Review of a minibinder against a Methylocystis SH3b domain-containing protein

The target was an SH3b domain-containing protein from Methylocystis, possibly a single domain of it.

Target sequence: MKYHLTRLCAGVAFLACASGAWAHSLVSPATVRSGPGIQWPTIARIPANVDVNVSGCYSGWGGGWCAVSWKKVKGYVQAGVLAPSGSNDVIVAPIVTIDHANLRKGPGSNWPSLAVVPSGTQIDVAYCSQGWLYGWCKVHYEGQTGFVNGLVLRRQDSPYAHTFY

Starting binder: MKLSKNYTKEEARESIEKLLEIYKENKGITVEEAFEKAGIKNPELKRKLFDDLYLVADDGDTEMAIEFLKYMLKELDK

All structures and outcomes here came from computational prediction, and none was measured.

The first round made L55N in the binder's third helix. L55 had nestled among target residues P107, Y127, S129, L133, W136, C137, K138 and F147, its backbone hydrogen-bonding to K138. The variant was a much poorer predicted binder than the starting design. It could not be placed reliably on the target, probably because a polar amide suited this largely hydrophobic pocket badly.

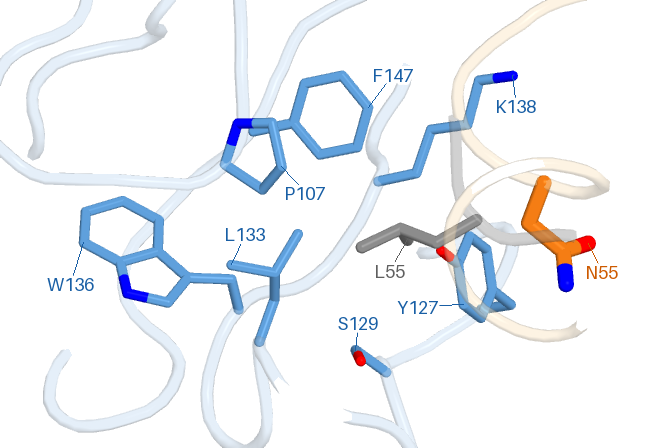
L55N, with the old side chain gray, the new one orange and target residues, including L133, W136 and F147, blue. Throughout, dashed lines are the polar contacts of just the one model drawn; the text goes by what most predictions agree on, which may be fewer bonds.

Round two tried L55S at the same pocket-filling leucine. This was expected to reduce affinity. The binding arrangement was again uncertain, and serine presumably offered too little nonpolar surface to replace leucine.

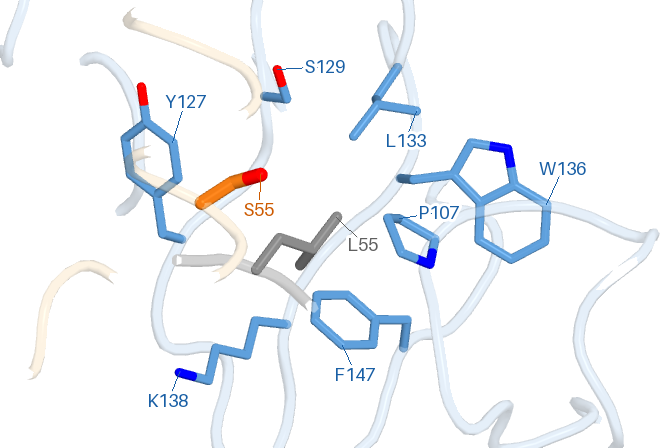
L55S beside target P107, Y127, L133, W136 and F147.

Round three paired L49V with D52A. L49 had rested on target W132, while D52 lay against the target's G131–L133 loop, hydrogen-bonding to S129 and the backbone of W132 and L133. The pair was expected to hurt, and gave no dependable model of the complex. Alanine could not make those side-chain bonds, though the shorter valine may have shared the blame.

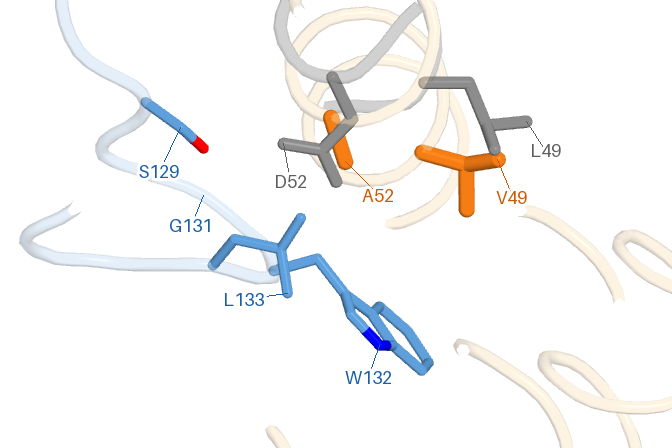
D52A and L49V near target S129, G131, W132 and L133.

Round four combined D51E and F68V. D51 had touched target Q39, W61 and Q130, bonding to the Q130 backbone, and F68, in the binder's fourth helix, had leaned on target L133. The result was a better predicted binder and became the current lead. E51 kept the backbone bond and added a hydrogen bond to target Y127, plausibly through its longer reach. V68 only grazed L133, while binder I16 and M64 now met target W132 and W111, respectively. Neither mutation could be credited alone.

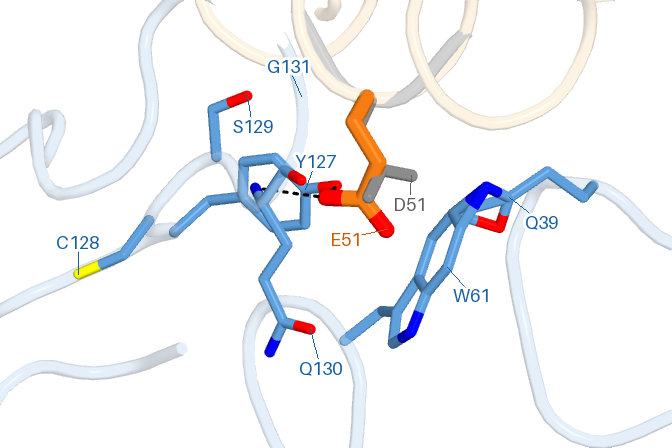
D51E with target Q39, W61, Y127 and Q130.

Next came K48R, at a third-helix lysine lying against target G131 and W132. It was expected to reduce affinity relative to the current lead. Arginine touched the same residues, so the contacts left the decline unexplained.

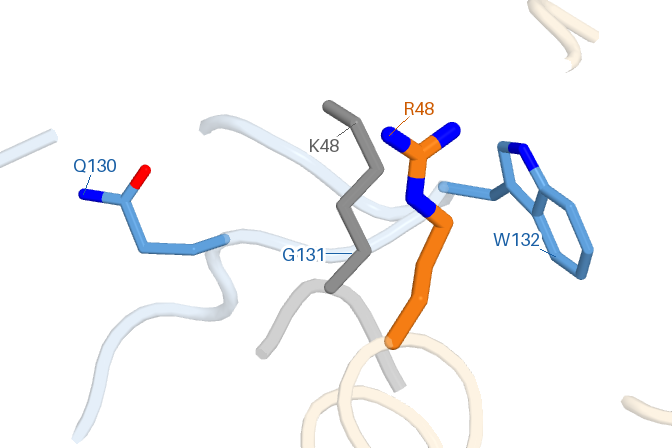
K48R alongside target Q130, G131 and W132.

In round six, L45G removed another third-helix side chain that had pressed on target W132. The change was expected to hurt. G45 made no lasting contact, and binder K2, Y7 and I16 also lost their hold on W132, despite new contacts from binder M1, L49 and Y71. Glycine may have loosened both the helix and the cluster around the tryptophan.

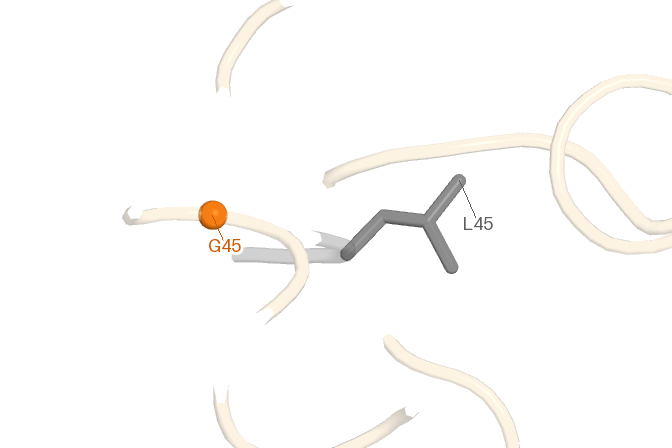
L45G, with no target residue near enough to draw.

Round seven joined L45M, at that W132 contact, with D52S, at the aspartate bonded to target S129 and the adjoining loop. This made a far poorer predicted binder, with no trustworthy placement. As in round three, losing the D52 carboxylate was a likely cause, but the accompanying mutation prevented a firm conclusion.

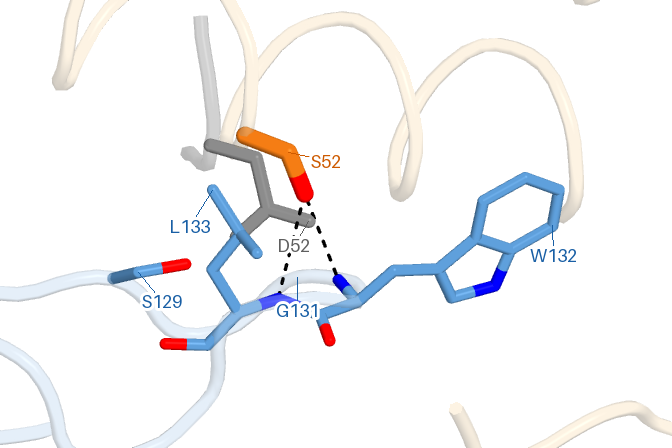
D52S next to target S129, G131, W132 and L133.

Round eight introduced D58Y in the loop after the binder's third helix, where D58 had formed a salt bridge with target K138. The mutation was expected to enhance affinity and was carried forward. Y58 lay against target A126 and K138, and binder D59 took over the salt bridge. The backbone hydrogen bond to K138 shifted from binder L55 to V56, and binder V68 reached target P107. The ring seemingly added packing without sacrificing the charge pairing.

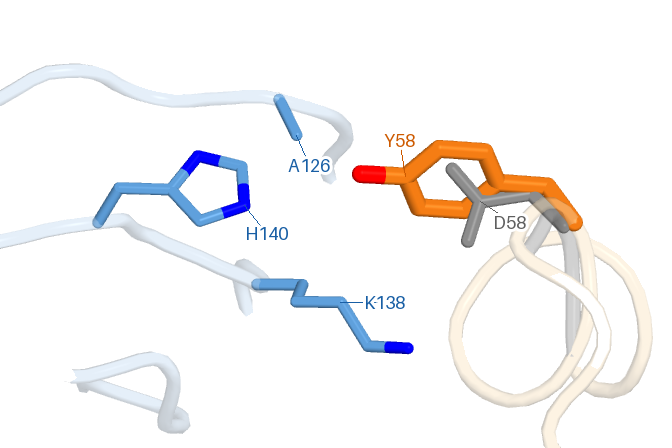
D58Y with target A126, K138 and H140.

Round nine made V68N, replacing the valine that now sat on target P107. The variant was a poorer predicted binder than the current lead. N68 merely brushed P107 and L133, while binder M64 lost target G106 and binder M72 lost target W132. A polar group probably fitted this nonpolar patch less well, unsettling the fourth helix's contacts.

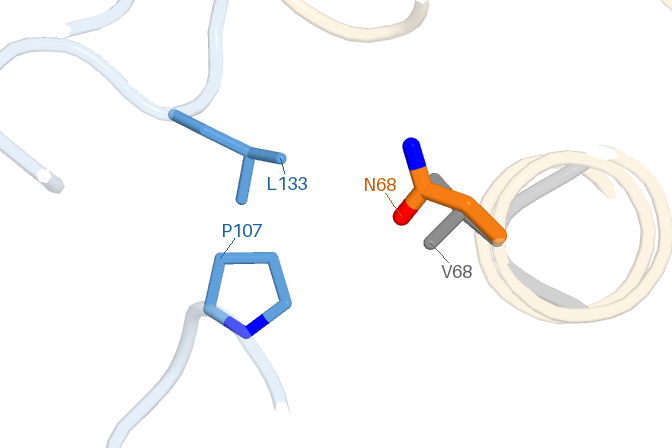
V68N near target P107 and L133.

Round ten tested A57V at the end of the third helix, where alanine had scarcely touched target K138. It was expected to reduce affinity sharply. V57 found no stable contact, binder Y58 left target A126, and the D59 salt bridge disappeared, although binder L55 regained its backbone bond to K138 and binder M64 reached target F147. The branched side chain may have distorted the turn that positioned Y58 and D59.

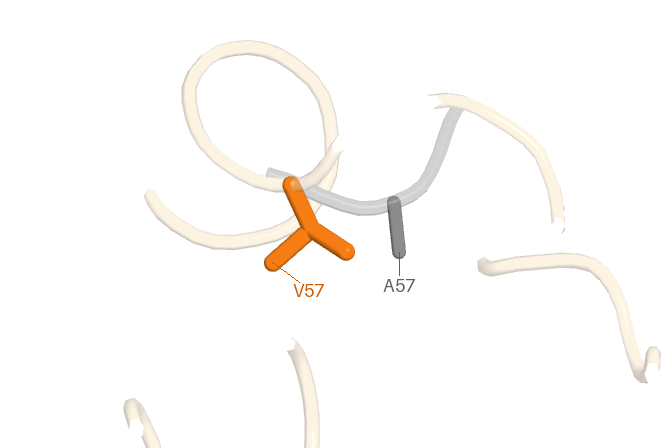
A57V, with no target residue within drawing range.

Round eleven combined K48Q and K70E. K48 had lain on target G131 and W132, whereas K70, in the fourth helix, had no persistent target contact. Together they were expected to help, and this variant became the current lead. Q48 kept the packing and added a hydrogen bond to W132. Binder Y7 also bonded to that tryptophan and binder L3 and A12 settled against it, while K2 lost its backbone bond. E70 stayed clear of the target. Glutamine's new bond was a plausible reason, but the shift in overall charge could also have mattered.

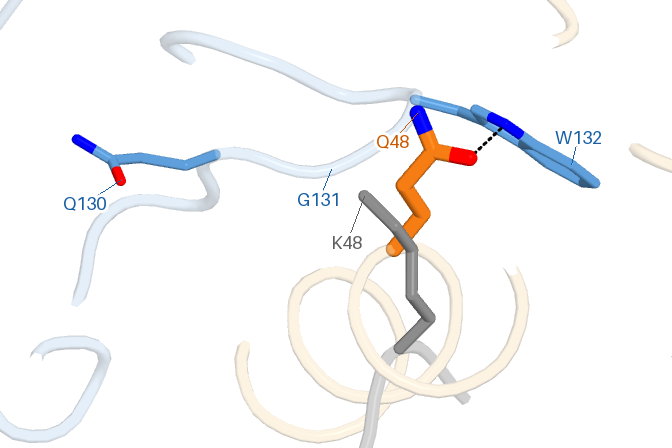
K48Q beside target Q130, G131 and W132.

In round twelve, M64D replaced a fourth-helix methionine that had covered target K105, G106 and F147. A much poorer predicted binder resulted. D64 did not engage the target, and binder E67 lost its hydrogen bond to target W111. Despite the nearby lysine, this surface apparently preferred a long nonpolar chain to a short acid.

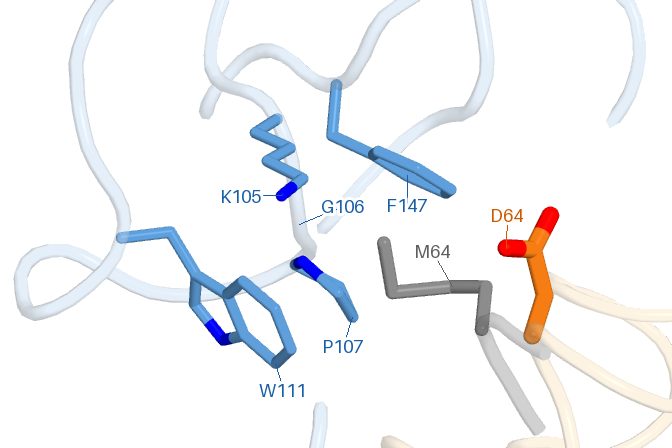
M64D with target K105, G106, P107, W111 and F147.

Round thirteen paired Y7W with L55K. Y7, in the binder's opening loop, had both touched and hydrogen-bonded to target W132, and L55 had filled the pocket by target W136 and F147. The combination was expected to hurt severely, and its position on the target was unresolved. Putting a charge in that pocket was the likelier culprit, given the first two rounds, though Y7W was never tested alone.

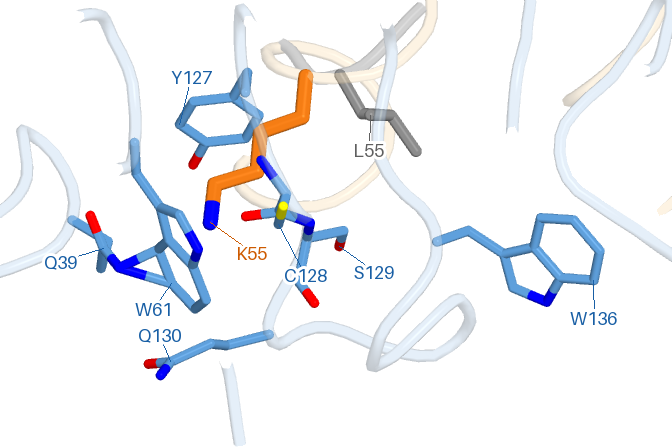
L55K, overlaid on the earlier design's pose, with target Y127, S129 and W136.

Round fourteen made Y54M, at a third-helix tyrosine resting on target Y127. Predicted affinity was essentially unchanged, so the current lead stayed. Methionine kept the contact, suggesting that an aromatic ring was not required.

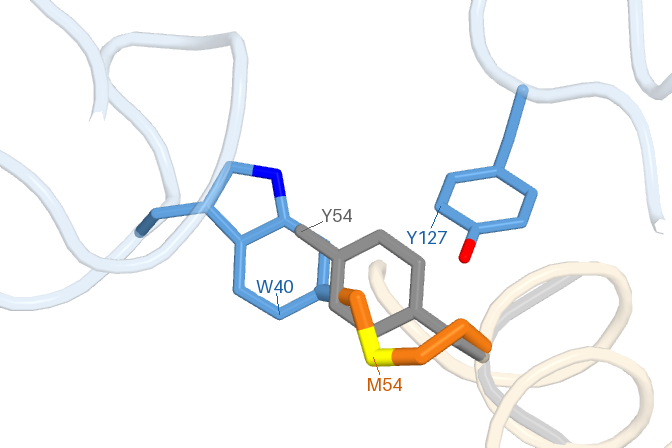
Y54M near target W40 and Y127.

Round fifteen tried L3G in the opening loop, where L3 had touched target W132. It was a comparable predicted binder and was not adopted. G3 made no regular contact and binder L45 also slipped off W132, but binder L76 moved against it, perhaps compensating.

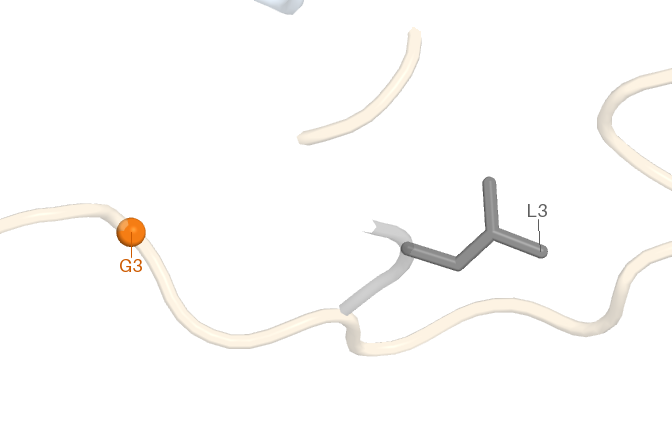
L3G, with no target residue close enough to show.

The best design overall came from round eleven and carried K48Q, D51E, D58Y, F68V and K70E. It was a far better predicted binder than the start, with a confidently modelled interface.

Final binder: MKLSKNYTKEEARESIEKLLEIYKENKGITVEEAFEKAGIKNPELKRQLFEDLYLVAYDGDTEMAIEVLEYMLKELDK

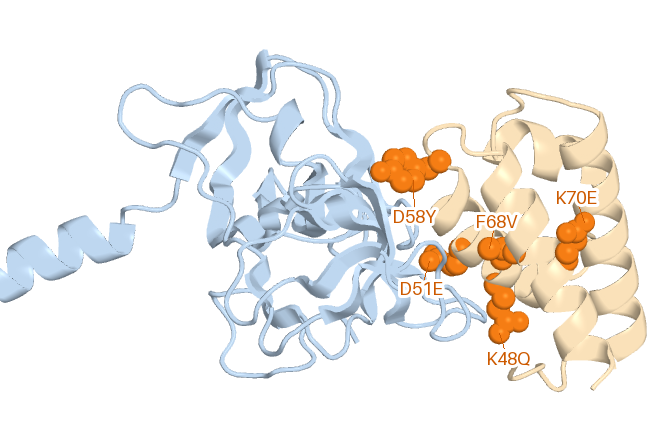
The final complex, with the target pale blue, the binder pale orange and mutated side chains as orange spheres.

The predictions favored a binder that filled the target's pocket around L133, W136 and F147 with L55 and gripped the S129–L133 stretch with D52, although D52 was only ever changed alongside another residue. They favored surrounding target W132 with nonpolar side chains, including L45, and hydrogen-bonding partners such as Q48 and Y7. Binder E51 bridged target Y127 and Q130, while Y58 and D59 supplied a ring and an acid for target K138. Nonpolar M64 and V68 suited the target surface around G106 and P107. Binder positions 3 and 54 tolerated the substitutions tried. The changes to avoid, by these predictions, were polar or charged residues at binder positions 55, 64 and 68, glycine at 45, arginine at 48 and valine in place of the small A57.